# Fitting a nanobody to an acidic patch on an aryl carrier-like protein

The chemical problem at this site is that carboxylates sit right beside small hydrophobic side chains and exposed backbone groups. A binder has to cover the greasy parts without leaving the charged and polar ones short of partners. The target is an aryl carrier-like protein from Actinomycetes, and the binder is a nanobody.

Target sequence: MALTMQQIREDVADVLGEDPADIPDDENLADYGLDSVRLMSLVERWRREHGADITFVALAERPAIEAWSPLLGAEA

Starting nanobody: QVQLVESGGGLVQAGDSLRLSCAASGRTDSILAVAWFRQAPGKEREFVAAILWRRGKTYYADSVRGRFTISKDNAKNTVNLRMNSLKSEDTAIYYCAAIPDGGIFNYTEAENYDYWGQGTQVTVSS

Every structure and outcome here reflects a computed view of the interface, and none is a lab measurement. Numbering runs sequentially along each chain, not by an antibody scheme. Edited residues always belong to the binder, and each design builds on the running best.

## The CDR3 tip and its neighbours

If Leu32 to Phe, Ile104 to Tyr and Phe105 to Tyr are introduced, the predicted verdict is weaker binding. Before the edits, Leu32 in CDR1 rests on target Ala30 and Asp31. In CDR3, Ile104 lies against target Ala30, Leu34, Asp35, Ser36, Leu39, Ala60 and Pro63, while Phe105 makes a backbone hydrogen bond with target Ser36. The variant has no reliable pose, perhaps because the new rings fit poorly, and the starting design stays.

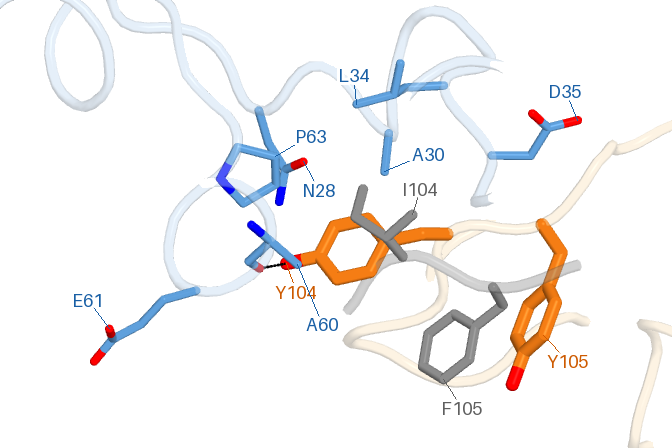
Ile104 to Tyr and Phe105 to Tyr near target Leu34, Asp35 and Ala60, with old side chains gray, new ones orange and target residues blue. These views use one predicted model apiece and draw its polar contacts as dashes; the discussion ignores those that don't recur across predictions.

When Tyr59 to Arg and Phe105 to Pro are introduced, predicted binding improves. Arg59 in CDR2 keeps the hydrogen bond to the target Gly33 backbone and adds a salt bridge to target Asp35, despite approaching the like charge of target Arg38. Pro105 retains the backbone bond to target Ser36, so that bond needs no aromatic ring. Binder Arg55 and Lys57 gain hydrogen bonds to target Tyr32, while Ile104 leaves target Ala30. Charge pairing and a stiffer loop could both help, and both edits carry forward.

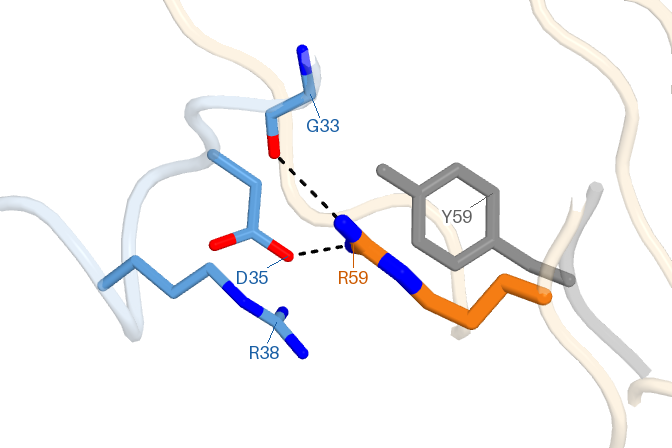
Tyr59 to Arg beside target Gly33, Asp35 and Arg38.

Engineered into the running best, Leu32 to Gly, Leu52 to Met and Ile104 to Phe are predicted to loosen binding sharply. Glycine removes the side chain covering target Ala30, methionine replaces the CDR2 leucine against target Asp31 and Tyr32, and phenylalanine enlarges the CDR3 tip. No dependable pose emerges to show which matters.

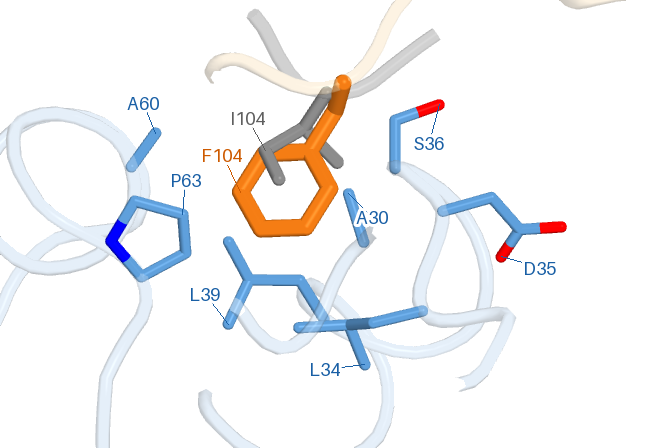
Ile104 to Phe among target Leu34, Leu39, Ala60 and Pro63.

## Polar contacts in CDR2 and CDR3

Once Lys57 to Arg, Arg59 to Tyr, Asn106 to Gly and Tyr107 to Lys are introduced, the modelled interaction weakens greatly. In the running best, Lys57 pairs with target Glu18 and bonds to the backbone of target Leu16 and Tyr32. Asn106 only grazes the target, while Tyr107 bonds to the target Ala30 backbone and leans on target Asp35. The new arrangement is uncertain, but tyrosine at 59 cannot keep the salt bridge.

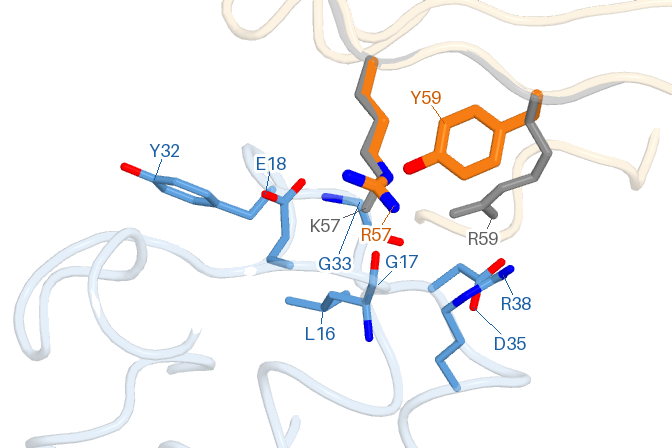
Lys57 to Arg and Arg59 to Tyr, overlaid on the earlier pose near target Glu18 and Asp35.

If Lys57 to Asp, Ile104 to Val, Pro105 to Ala and Tyr107 to Asp are introduced, the predicted verdict is severe impairment. No pose is convincing, though repulsion is a reasonable guess: the aspartates replace residues facing target Glu18 and Asp35. Valine also offers less surface for packing.

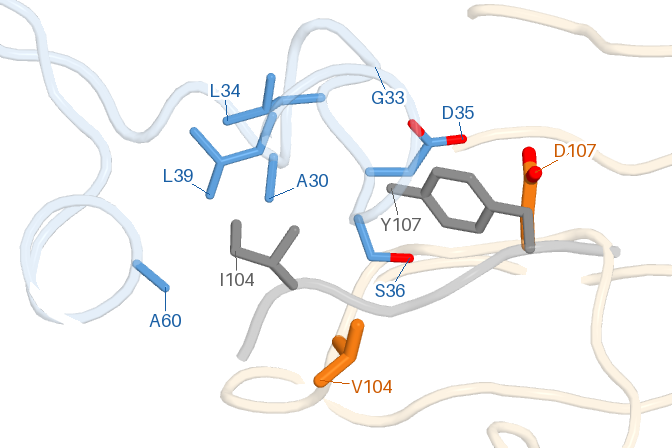
Ile104 to Val and Tyr107 to Asp, overlaid on the earlier pose near target Leu34 and Asp35.

When Arg59 to Tyr, Ile104 to Phe and Pro105 to Arg are introduced, predicted binding is much weakened. Together they remove the charge paired with target Asp35, reshape the hydrophobic tip and free the backbone beside target Ser36. With the pose unresolved, any could be responsible.

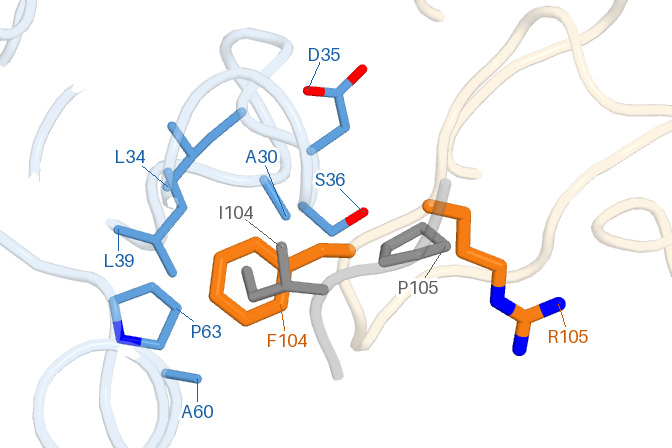
Ile104 to Phe and Pro105 to Arg near target Ser36, Leu39 and Ala60.

## Around target Ala30 and Asp31

Engineered into the running best, Leu32 to Asp, Leu52 to Phe and Tyr107 to Ser loosen predicted binding considerably, leaving no trustworthy pose. Aspartate brings negative charge toward target Asp31, and serine probably cannot reach the target Ala30 backbone as tyrosine does. The ring at 52 cannot be judged separately.

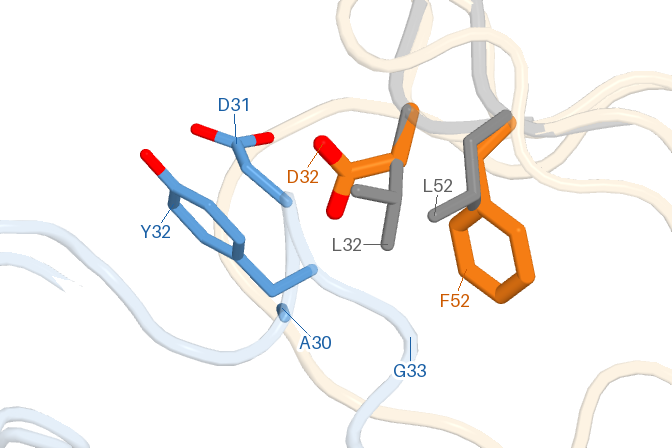
Leu52 to Phe and Leu32 to Asp, overlaid on the earlier pose near target Ala30 and Asp31.

Once Leu52 to Trp, Arg55 to Lys and Asn112 to Asp are introduced, the modelled interaction strengthens greatly. Leu52 offered only packing, whereas Trp52 covers target Asp31 and Gly33 and hydrogen-bonds to the target Ala30 backbone, presumably through its indole NH. Lys55 still lies on target Asp31 and Tyr32, but trades the hydrogen bond to Tyr32 for a salt bridge with target Glu27. Position 112 in CDR3 has no lasting contact before or after.

There are costs: Arg59 loses its salt bridge and settles against target Arg38, while Lys57 and Tyr107 lose their bonds to the backbone of target Tyr32 and Ala30, respectively. The new CDR2 contacts plausibly outweigh these, and all three edits carry forward.

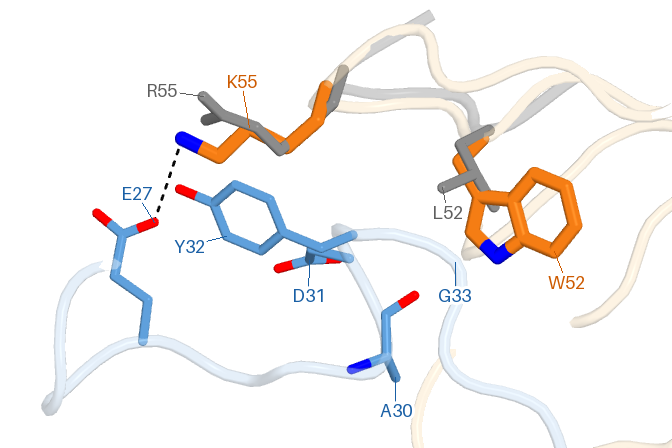
Leu52 to Trp and Arg55 to Lys beside target Glu27, Ala30, Asp31 and Tyr32.

If Arg54 to Lys, Lys57 to His, Gly103 to Asn and Pro105 to Leu are introduced, the predicted verdict is much weaker binding. Arg54 and Lys57 had paired with target Asp31 and Glu18, and Gly103 had brushed target Ala30. Lysine keeps its charge, but histidine is shorter and mostly neutral. That may matter, though no firm pose confirms it.

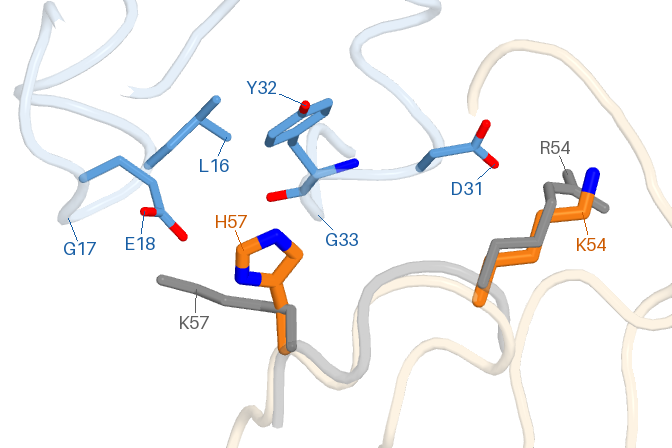
Lys57 to His and Arg54 to Lys near target Glu18 and Asp31.

When Arg54 to Ile, Lys55 to Gln, Ile104 to Arg and Pro105 to Ser are introduced, predicted binding falls steeply and the pose is indeterminate. The charged partners of target Asp31 and Glu27 both disappear, while a charge arrives at the largely hydrophobic patch under position 104.

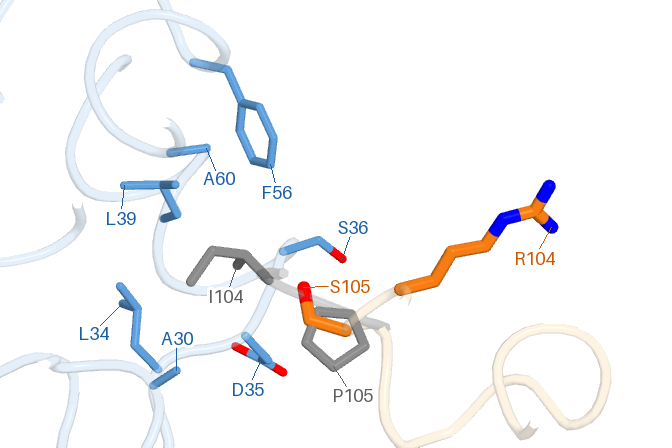
Ile104 to Arg and Pro105 to Ser, overlaid on the earlier pose near target Ser36, Leu39 and Phe56.

Engineered into the running best, Leu32 to Arg, Arg54 to Ser, Pro105 to Ala and Tyr107 to Arg loosen modelled binding substantially, with no credible pose. Serine gives up the salt bridge to target Asp31, and arginines replace the packing on target Ala30 and Asp35. Adding positive charge apparently does not suffice, even on an acidic surface.

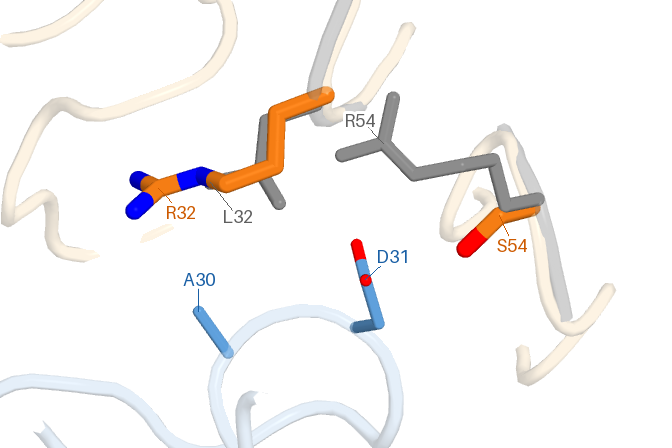
Leu32 to Arg and Arg54 to Ser, overlaid on the earlier pose near target Ala30 and Asp31.

## CDR3 along target Leu34 to Leu39

Once Ile104 to Leu, Asn106 to His and Tyr107 to Leu are introduced, the predicted interaction weakens greatly. Leucine has isoleucine's size with different branching, histidine adds bulk beside target Ser36 and Val37, and Leu107 offers target Asp35 nothing polar. Shape may matter, but the pose is too uncertain to say.

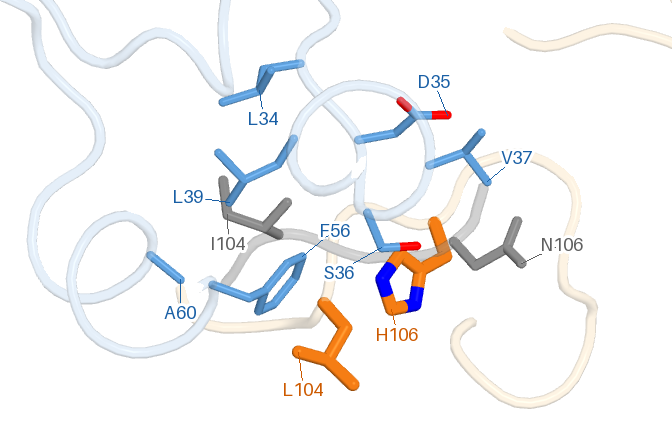
Ile104 to Leu and Asn106 to His, overlaid on the earlier pose near target Ser36, Val37 and Leu39.

If Leu32 to Tyr, Gly103 to Ala, Ile104 to Arg and Asn106 to Asp are introduced, the predicted verdict is a large impairment. No reliable pose remains. Burying arginine where isoleucine met target Leu34 and Leu39 is one suspect, and crowding near target Ala30 is another.

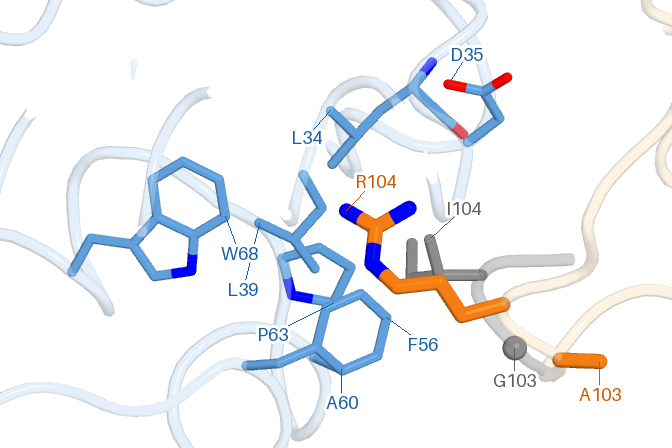
Ile104 to Arg and Gly103 to Ala, overlaid on the earlier pose near target Leu34, Leu39 and Phe56.

When Ile99 to Ala and Tyr107 to Thr are introduced, predicted binding is greatly weakened. The nanobody shifts, Thr107 fails to keep tyrosine's contact with target Asp35, and Ile104 comes off target Ser36 and Leu39. Position 99 has no steady target contact either way, so any effect from it is probably indirect.

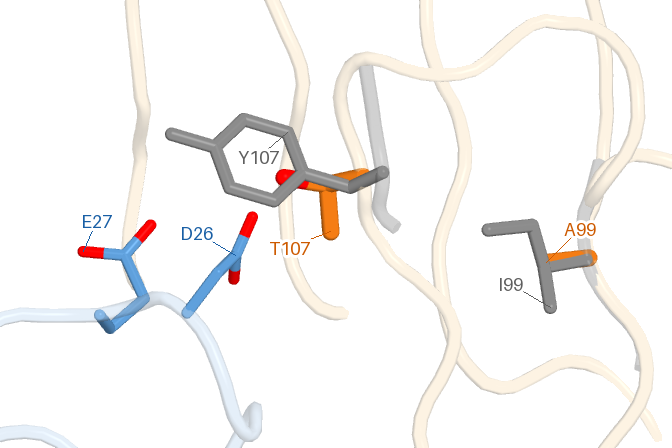
Tyr107 to Thr and Ile99 to Ala, with the old binder laid onto the new pose and target Asp26 and Glu27 drawn.

Engineered into the running best, Leu32 to Met, Lys57 to Leu and Ile104 to Thr loosen predicted binding drastically. Methionine is a mild swap, but leucine cannot replace lysine's bonds to target Glu18 and the Leu16 backbone, and threonine makes the tip smaller and more polar. These are inferences, since the pose is unresolved.

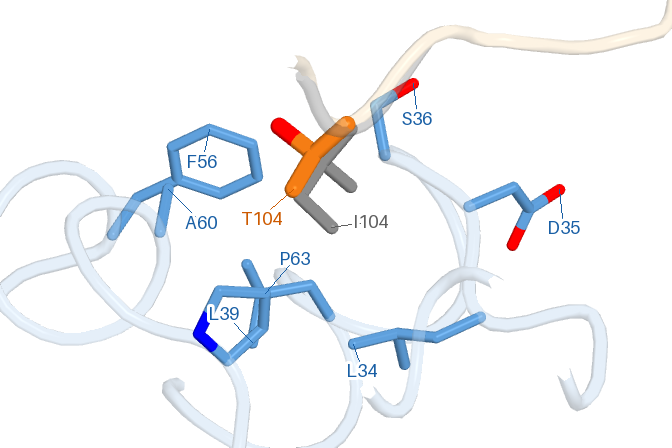
Ile104 to Thr, overlaid on the earlier pose near target Leu34, Leu39 and Pro63.

Once Lys55 to Arg, Ile104 to Phe and Tyr107 to Arg are introduced, the modelled interaction weakens sharply, without a dependable pose. Arginine could in principle pair with target Glu27 or Asp35. Phenylalanine at 104 again accompanies a loss, although never on its own.

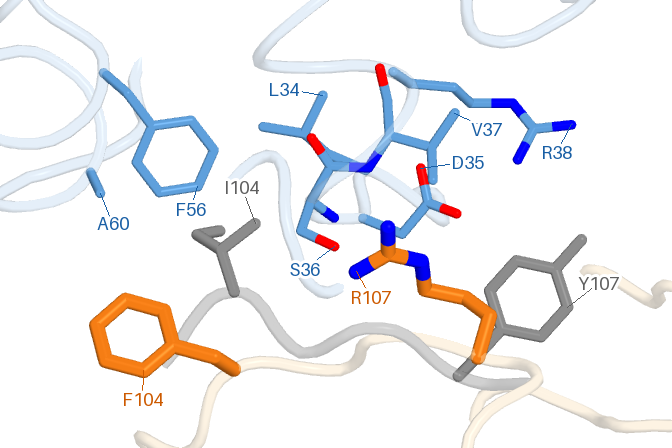
Ile104 to Phe and Tyr107 to Arg, overlaid on the earlier pose near target Asp35, Arg38 and Phe56.

## The flanks of CDR3 and the CDR2 loop

If Ile99 to Ala, Gly103 to Ile, Tyr107 to Thr and Asp114 to Ala are introduced, the predicted verdict is improvement. Thr107 both touches and hydrogen-bonds to target Asp35, and Arg59 regains its salt bridge there. Meanwhile, Trp52 leaves target Asp31, and Ile104 leaves target Leu34 and Leu39.

The edits at 99 and 107 fared badly as a pair, so the difference lies with Ile103, Ala114 or both. Neither holds a steady target contact, so they may work by reshaping CDR3. All four edits carry forward.

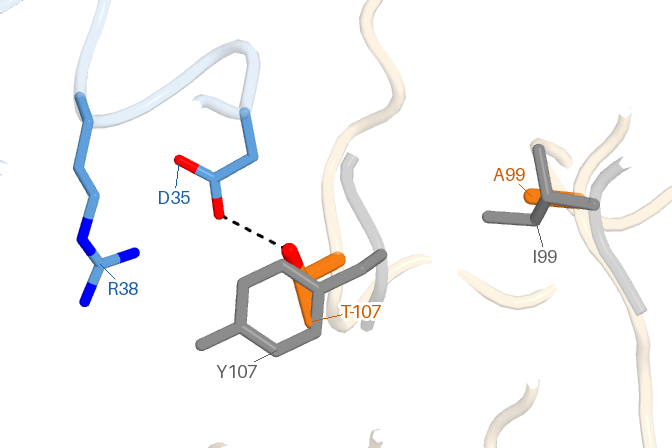
Tyr107 to Thr and Ile99 to Ala, with target Asp35 and Arg38.

When Trp52 to Asn, Arg54 to Ser, Lys55 to Met and Asn106 to Gln are introduced, predicted binding is far weaker and no clear pose emerges. Losing the ring over target Gly33 and the salt bridges to target Asp31 and Glu27 seems a likelier cause than lengthening the peripheral side chain at 106.

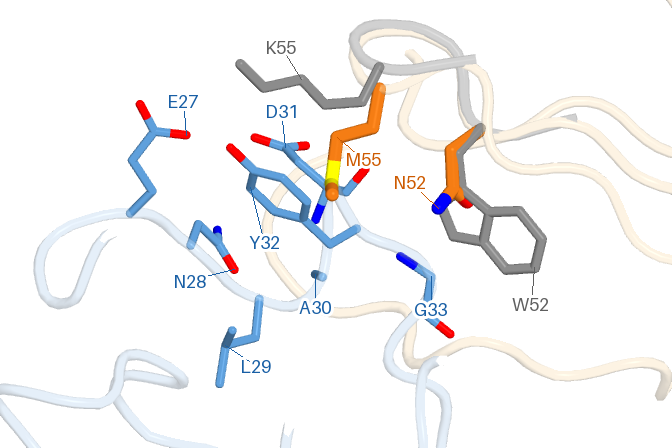
Lys55 to Met and Trp52 to Asn, overlaid on the earlier pose near target Glu27, Ala30 and Asp31.

## What this target wants

The overall best combines Leu52 to Trp, Arg55 to Lys, Tyr59 to Arg, Ile99 to Ala, Gly103 to Ile, Phe105 to Pro, Tyr107 to Thr, Asn112 to Asp and Asp114 to Ala. Its modelled interface is confident, and it is predicted to bind far better than the start.

Final nanobody: QVQLVESGGGLVQAGDSLRLSCAASGRTDSILAVAWFRQAPGKEREFVAAIWWRKGKTRYADSVRGRFTISKDNAKNTVNLRMNSLKSEDTAIYYCAAAPDGIIPNTTEAEDYAYWGQGTQVTVSS

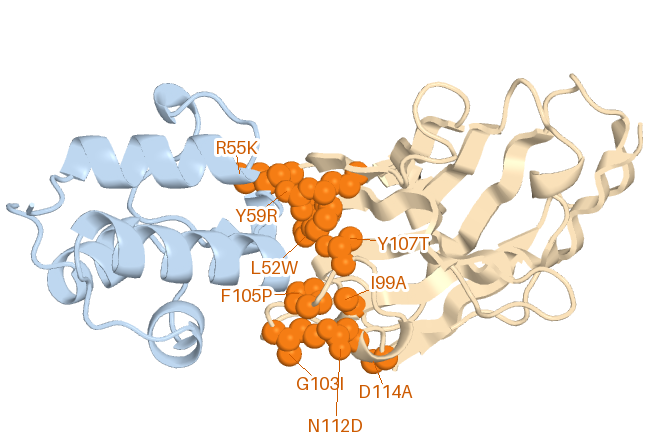
The final complex, with the target pale blue, the binder pale orange and side chains that differ from the start as orange spheres.

The predictions favor a positively charged CDR2, with Arg54, Lys55, Lys57 and Arg59 facing target Asp31, Glu27, Glu18 and Asp35, respectively. They also favor satisfying the exposed target backbone, with Trp52 bonding to Ala30, Lys57 to Leu16, Arg59 to Gly33 and Pro105 to Ser36.

For packing, they favor medium-sized aliphatic side chains: Leu32 on target Ala30, and Ile104 against target Asp35, Ser36 and Pro63. A small hydroxyl-bearing residue at 107 suits target Asp35, but only with a compatible surrounding loop.

The predictions argue against stripping CDR2 of its charges, pointing new acids at the target's carboxylates, or replacing Ile104. Every design that changes Ile104 fares worse, but each carries other edits too, so these preferences are best read as trends across combinations.